Researcher: The target is a predicted metal-binding protein, and the design is a 91-residue minibinder.

Target sequence: MGMKIGILHCLEATKVCAGCGCLDAFNLKKGSFTEYAKDDVLAAYFTCNGCKKQNCASPKEDKGMIEKVKRLQSEGIDVVHVGVCCENADGGFCERIEEIVEMIELKGIQIKNRTHV

Starting binder: GPELERAKRLAEEFIREARKLAKRYGEPGSKVYAVIYLNKNGRYSVRFAARPKKNKKLRKFFAKIARESSLPGKSLENAEEALNELKKEVQ

A model of the two together, with the target as the first chain:
């Protein structure tokens, strides 16, 4: 049975990032995707919806994020990889991403770090 | 089963050691937790997390530990290696 994989990436980064590295890494099973087989599929590709720099509501009050997380569960997403664009300079997830990750984990969905790097 | 018990032990040890280190750095209130996953293939995985608010070096170290615990492949072995690195730092 194939795994369903999601990628969570930074909305701000999408202003310059076309997603090529993440998608290439998944399609070629490189980087953090080396353990996946041919019948494992990328089934979600989504952003954090914004952050404090954009005066966004916290993820737990963000109706769009709540809906995204419910949809990950209903679609049977098994694991979400968090892109490096979601990390602070210290290598940890930005505060908003940490909250989103907690929401995803409460649905029983696994979190993995990074994609092509 | 024995794999679940191993996952529980790793999680408990991480929490204990991470709290010691956070206290040493003056951040005893840091959020520290571990998540145990039962994978689709019936195997267990553990992800570590520790979130100090102030100390930059500690944040960097815990980010590294968290990342190492969730590397692809041998998840419980990865968690054990990350835990051993944390234990060395605590010593």
């Amino acid at each position: 049975m194939g795994m369903k994989i999601g990628i969570l990436h930074c909305l701000e980064a999408t202003k310059v990032c076309a997603g090529c590295g993440c998608l290439d890494a998944f399609n070629l099973k490189k980087g953090s995707f080396t353990e996946y087989a041919k019948d494992d599929v990328l089934a979600a590709y989504f952003t954090c919806n914004g952050c404090k720099k954009q005066n966004c509501a916290s993820p737990k009050e963000d109706k769009g994020m709540i809906e995204k997380v419910k949809r990950l569960q209903s679609e049977g997403i098994d694991v979400v990889h968090v892109g490096v664009c979601c990390e602070n300079a210290d290598g940890g997830f930005c505060e908003r991403i940490e909250e989103i990750v907690e929401m995803i984990e409460l649905k029983g969905i696994q979190i993995k770090n990074r994609t092509h790097v | 089963g024995p794999e679940l018990e191993r996952a529980k032990r790793l999680a408990e040890e991480f929490i204990r050691e991470a709290r010691k280190l956070a206290k040493r750095y003056g951040e005893p209130g840091s959020k520290v937790y571990a998540v145990i996953y039962l994978n689709k293939n019936g195997r267990y995985s553990v992800r570590f997390a520790a979130r100090p608010k102030k100390n930059k070096k500690l944040r960097k170290f815990f980010a590294k530990i968290a990342r190492e615990s969730s590397l692809p492949g041998k998840s419980l072995e990865n968690a054990e290696e990350a835990l051993n690195e944390l234990k060395k730092e605590v010593q």

Where does the binder sit?

Modeller: Across a target helix bearing E98, E102 and E105, a strand running from Q110 to N113, and nearby loops carrying D78 and D90. All structures and changes in binding here come from computation, not measurement.

Researcher: What does K60R/A66N do? In the binder's second helix, K60 rests against target D90 and A66 grazes target N113.

Modeller: It outperforms the start in silico and becomes the working design. R60 adds a salt bridge to D90, the likelier source of the gain, since N66 has no steady target contact.

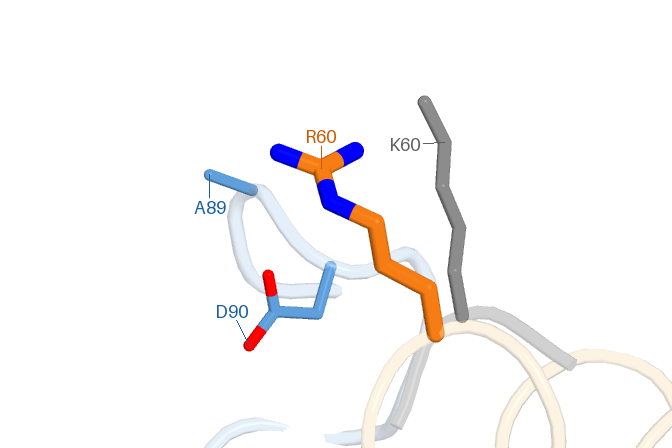
K60R beside target A89 and D90, with the old side chain gray, the new one orange and target residues blue. These views use one predicted model apiece and draw its polar contacts as dashes; the text counts only contacts that most of the models share.

Researcher: And R47H/A63T? Strand residue R47 salt-bridges target E105 and touches target I111; helical A63 lies against target G91.

Modeller: That mutant is predicted to be very harmful. H47 hydrogen-bonds to E105, T63 meets target G92, F93 and E98, and the binder shifts. Lost charge or added bulk could be responsible.

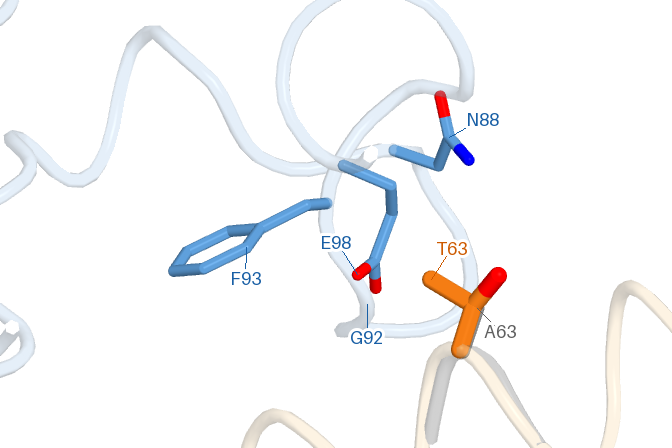
A63T near target G92, F93 and E98, with the old binder laid onto the new pose.

Researcher: What about K31E/V35Y? Loop residue K31 salt-bridges target E102, and strand residue V35 touches target E105.

Modeller: It underperforms badly in silico. Y35 still touches E105, but E31 has no steady partner. The acidic helix probably disfavors another negative charge, though tyrosine's size may also matter.

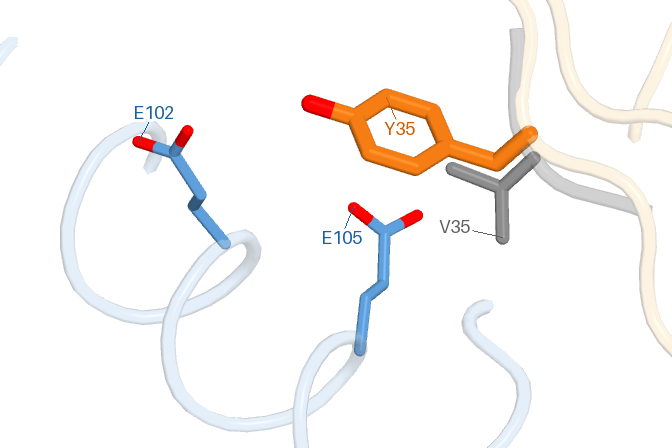
V35Y beside target E102 and E105.

Researcher: Take K40E/A63P. Loop residue K40 pairs with target D78 and hydrogen-bonds to the target's G2 backbone; A63 meets target G91.

Modeller: Predicted to be very harmful, with no reliable placement of the binder. Glutamate could repel D78, and proline could disrupt the helix.

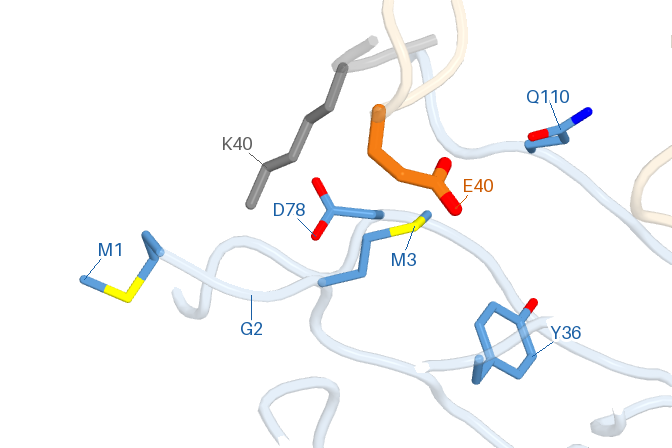
K40E near target G2 and D78, with the mutant laid onto the earlier pose.

Researcher: And K53S/R59K? Loop residue K53 has no steady contact, while helical R59 salt-bridges target D90.

Modeller: This underperforms in silico. K59 keeps the bridge and S53 stays unengaged, so the contacts don't explain the loss.

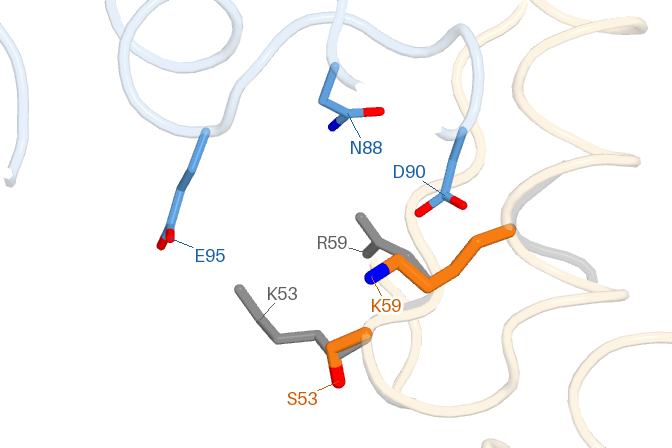
R59K and K53S near target N88, D90 and E95.

Researcher: How does R47S/G73P fare? R47 bridges to target E105, and loop residue G73 brushes target E35 and K112.

Modeller: The pair is predicted to be harmful. P73 settles against E35, but S47 only grazes target I111. Losing the E105 salt bridge is the likely cost.

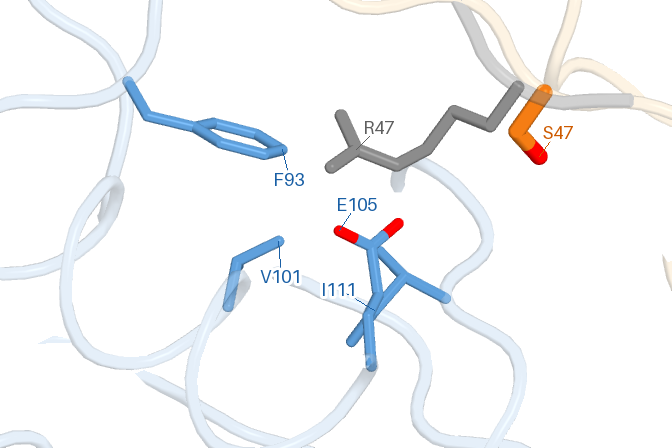
R47S near target E105 and I111.

Researcher: What of K31E/K56R/R60L? K31 pairs with target E102; in the helix, K56 grazes target D90 and R60 bridges to it.

Modeller: In silico it underperforms by a wide margin. E31 sits near the like-charged E102, R56 has no steady contact, and L60 touches D90 without a bridge. Losing both charge pairs plausibly explains it.

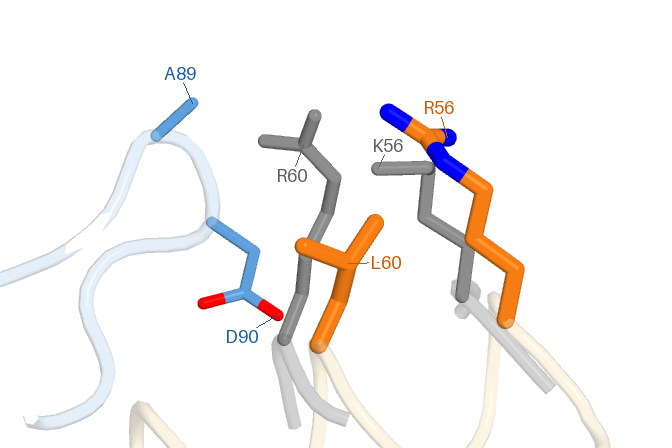
R60L and K56R beside target A89 and D90.

Researcher: Consider K31N/R47L/G73R. K31 and R47 bridge to target E102 and E105, and G73 skims target E35 and K112.

Modeller: It is predicted to be strongly harmful. N31 hydrogen-bonds to E102, R73 finds no steady partner, and L47 merely rests on E105, which also loses its bond from binder Y37. Leucine probably suits that carboxylate poorly.

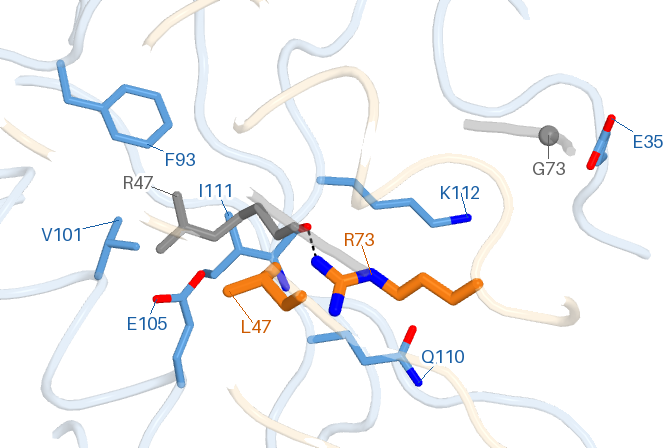
R47L and G73R near target E35, E105, I111 and K112.

Researcher: And N39L/R51Y? Strand residue N39 grazes target Q110; loop residue R51 salt-bridges target E98 and E102.

Modeller: It greatly outperforms the working design in silico and replaces it. L39 still grazes Q110, Y51 lies against E98 without either bridge, and binder Y33 gains a hydrogen bond to target E105. The ring may seat the binder better, but neither swap is isolated.

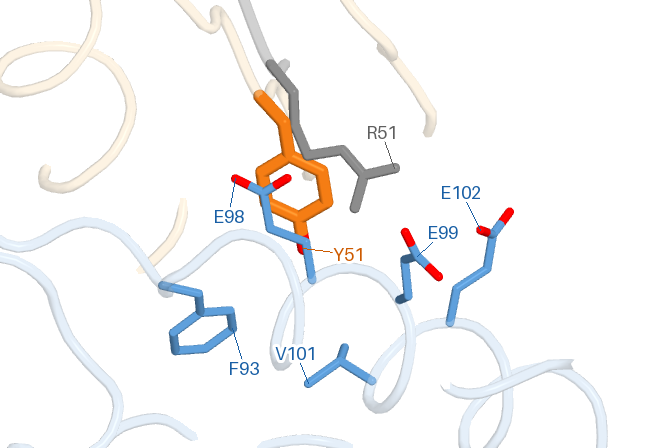
R51Y near target F93, E98 and E102.

Researcher: What happens with Y33H/R60Y? Strand residue Y33 has that bond to target E105, while R60 now only brushes target D90.

Modeller: The mutant underperforms heavily in silico. Y60 leans on D90, but H33 scarcely reaches target E102 and E105. Histidine may be too short to keep the bond.

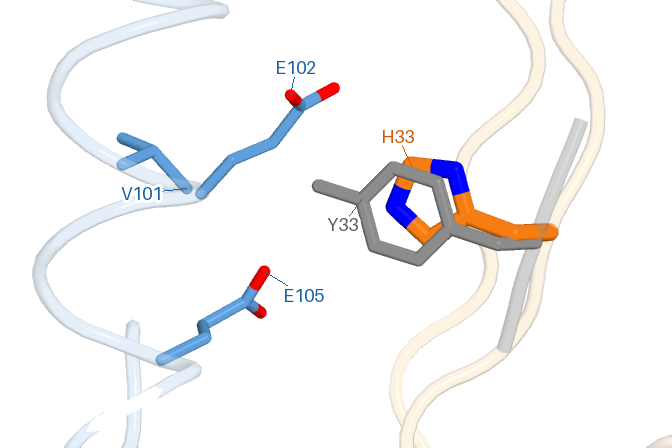
Y33H near target V101, E102 and E105.

Researcher: And E68I/S69T/S70T, in the second helix? Only S70 has a steady contact, a backbone hydrogen bond to target K112.

Modeller: These swaps are predicted to be helpful and are carried forward. T70 nestles against K112 and hydrogen-bonds to target N113, including its backbone. I68 and T69 remain unengaged, so T70 is the likeliest contributor.

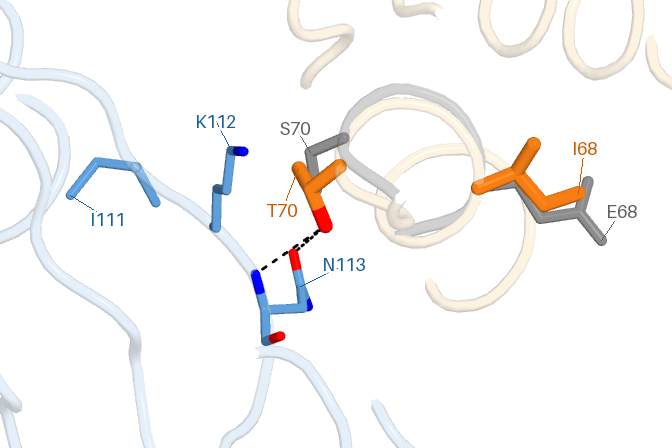
S70T and E68I near target I111, K112 and N113.

Researcher: What about K31N/Y37W? K31 bridges to target E102 but lies near target K60. Strand residue Y37 touches target I109 and Q110, and hydrogen-bonds to target E105 and the I111 backbone.

Modeller: Predicted to be harmless but no better, so the working design stays. N31 hydrogen-bonds to E102, and W37 covers target E105, G108, I109 and Q110. Broader packing may offset the lost bonds.

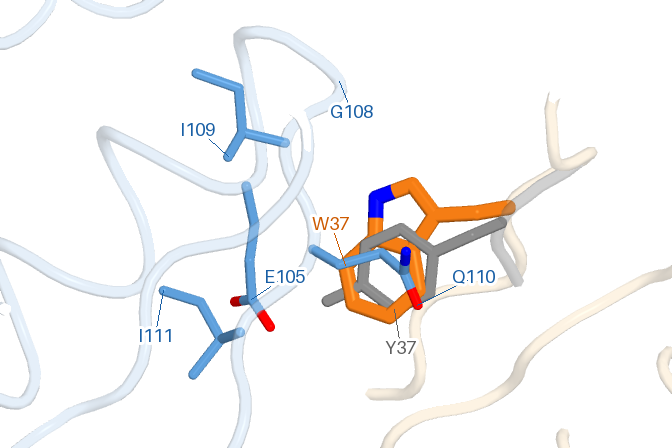
Y37W beside target E105 and G108 through I111.

Researcher: And Y37F/Y51F/R67Y? Y37 makes those same bonds, Y51 touches target E98, and helical R67 lies against target N113 and R114.

Modeller: It underperforms sharply in silico. All three rings still touch the target, but F37 lacks tyrosine's hydrogen bonds, and binder Y33 and T70 also lose bonding. Those losses may outweigh removing a like charge beside R114.

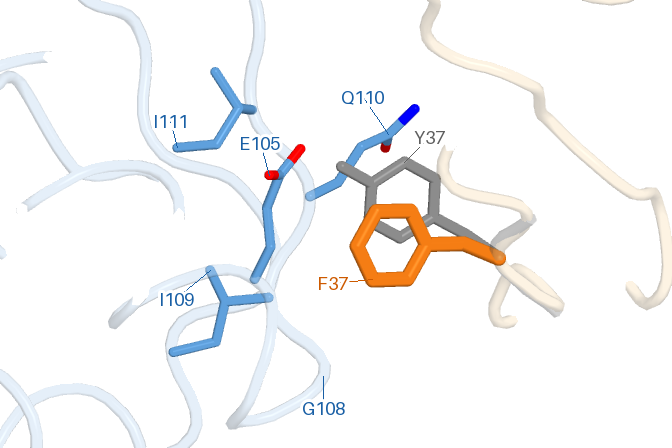
Y37F beside target E105, I109, Q110 and I111.

Researcher: Take E17A/Y51R/R67K. E17, in the first helix, has no steady contact; Y51 touches target E98, and R67 target N113 and R114.

Modeller: The combination is predicted to be harmful. A17 stays unengaged, R51 bridges to E98 and K67 to target E87, while binder Y33 trades target E105 for E98. Extra salt bridges seem not to compensate, which fits a preference for tyrosine at 51 without proving it.

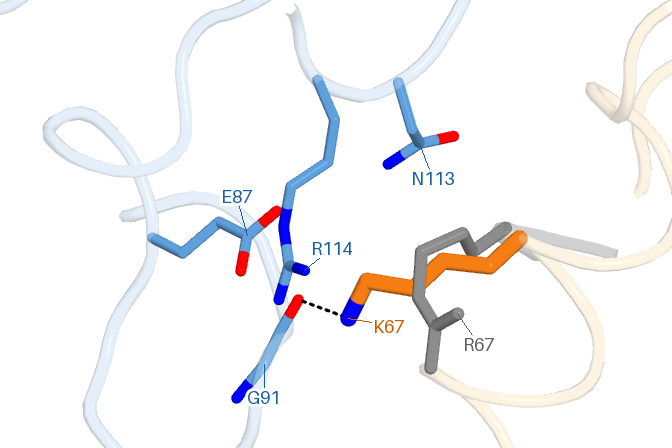
R67K near target E87, G91, N113 and R114.

Researcher: How about L39H/R60H/T70E? L39 and R60 graze target Q110 and D90, and T70 engages target K112 and N113.

Modeller: In silico, it underperforms. H39 still grazes Q110, and H60 bonds to the D90 backbone. E70 touches target F93 and N113 but hydrogen-bonds only through its backbone, and binder K40 loses its bridge to target D78. Either loss could matter.

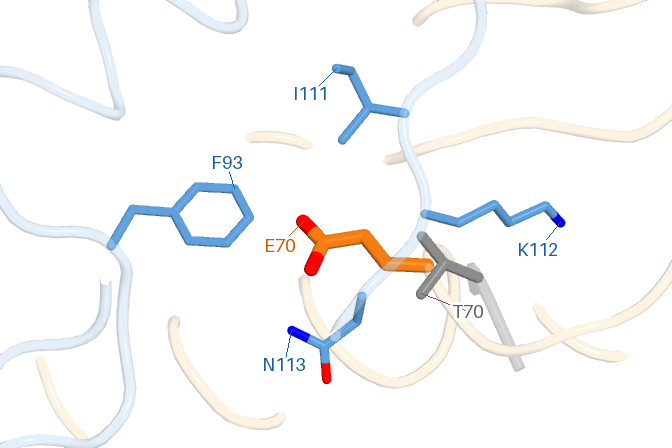
T70E near target F93, K112 and N113.

Researcher: And K53Y/A63V? K53 now salt-bridges target E95, and A63 still meets target G91.

Modeller: That is predicted to be very harmful. Y53 loses the contact, while V63 stays against G91. The missing bridge may be the cause, or branched valine may fit poorly so near the target's backbone.

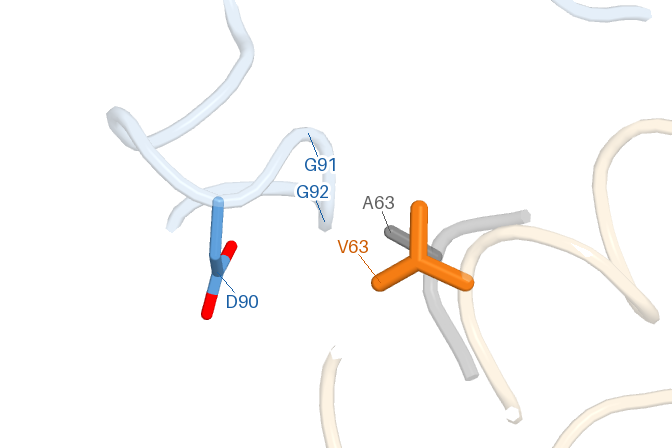
A63V beside target D90, G91 and G92.

Researcher: What does K31E/R47F do? The old residues pair with target E102 and E105.

Modeller: It underperforms severely in silico, and no dependable arrangement emerges. Removing two positive charges and adding a negative one probably undermines attraction to the acidic helix.

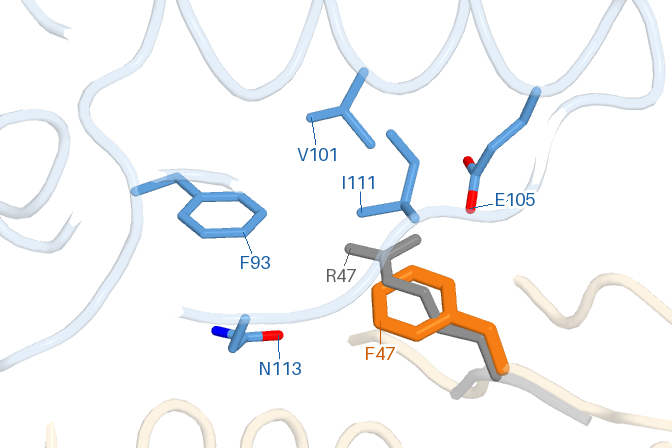
R47F near target E105 and I111, with the mutant laid onto the earlier pose.

Researcher: And R47S/R60L? R47 bridges to target E105 and touches target I111; R60 skims target D90.

Modeller: The swaps are predicted to be highly harmful. L60 still skims D90 and S47 hydrogen-bonds to E105, while binder Y37 loses its I111 bond. A neutral hydrogen bond seems a poor substitute for arginine's charge and reach.

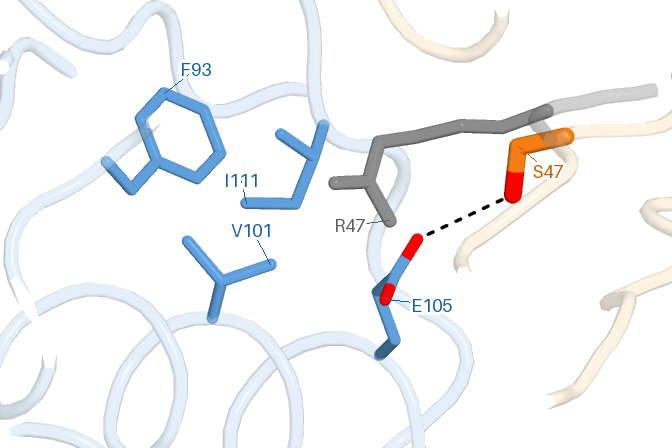
R47S near target V101, E105 and I111.

Researcher: What about Y33N/V35P? In the first strand, Y33 bonds to target E105 and V35 rests against it.

Modeller: This mutant underperforms in silico. Neither new residue keeps a steady contact, and the binder shifts. Asparagine is probably too short, and proline may distort the strand.

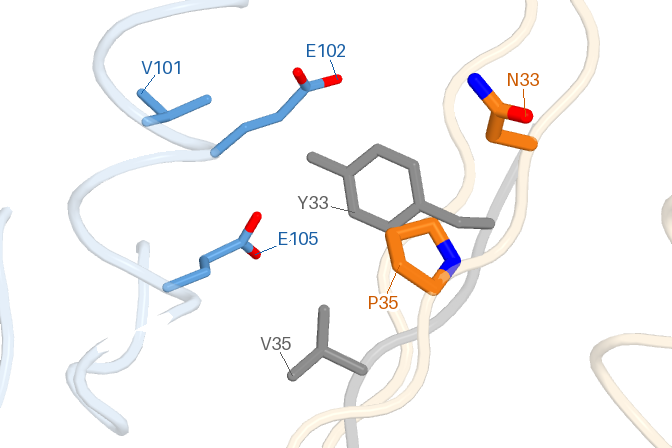
Y33N and V35P near target V101, E102 and E105.

Researcher: Which design is best overall?

Modeller: The one carrying N39L/R51Y/K60R/A66N/E68I/S69T/S70T. It far outperforms the start in silico, and its interface is confidently predicted.

Final binder: GPELERAKRLAEEFIREARKLAKRYGEPGSKVYAVIYLLKNGRYSVRFAAYPKKNKKLRRFFAKINRITTLPGKSLENAEEALNELKKEVQ

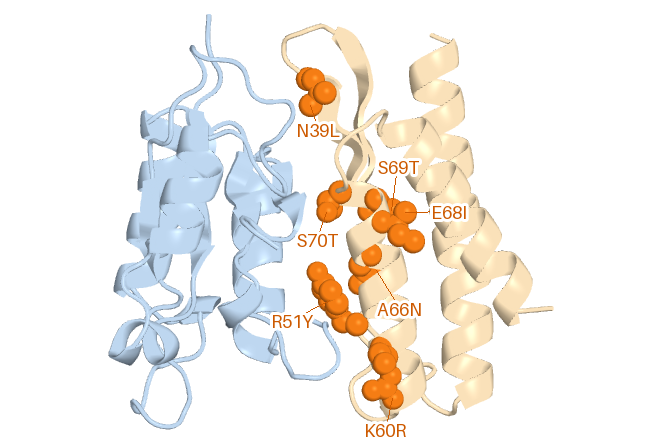
The final complex, with the target pale blue, the binder pale orange and side chains that differ from the start as orange spheres.

Researcher: So what does this target want from a binder?

Modeller: The swaps come in groups, so single positions are inferences. The predictions favor surrounding target E105 with binder R47, Y33, V35 and Y37, combining a long positive side chain, hydrogen bonds and packing. They favor tyrosine at binder 51 against target E98, threonine at 70 by target K112 and N113, and small alanine at 63 against target G91. Binder K31, K40, K53 and R59 supply positive partners for target E102, D78, E95 and D90, although asparagine at 31 together with tryptophan at 37 is tolerated.

They disfavor glutamate at binder 31 or 40, replacing R47, shortening Y33, enlarging A63, and proline within the contacting strand or helix. Charge matching appears useful across this acidic site, but more salt bridges do not always mean better predicted binding.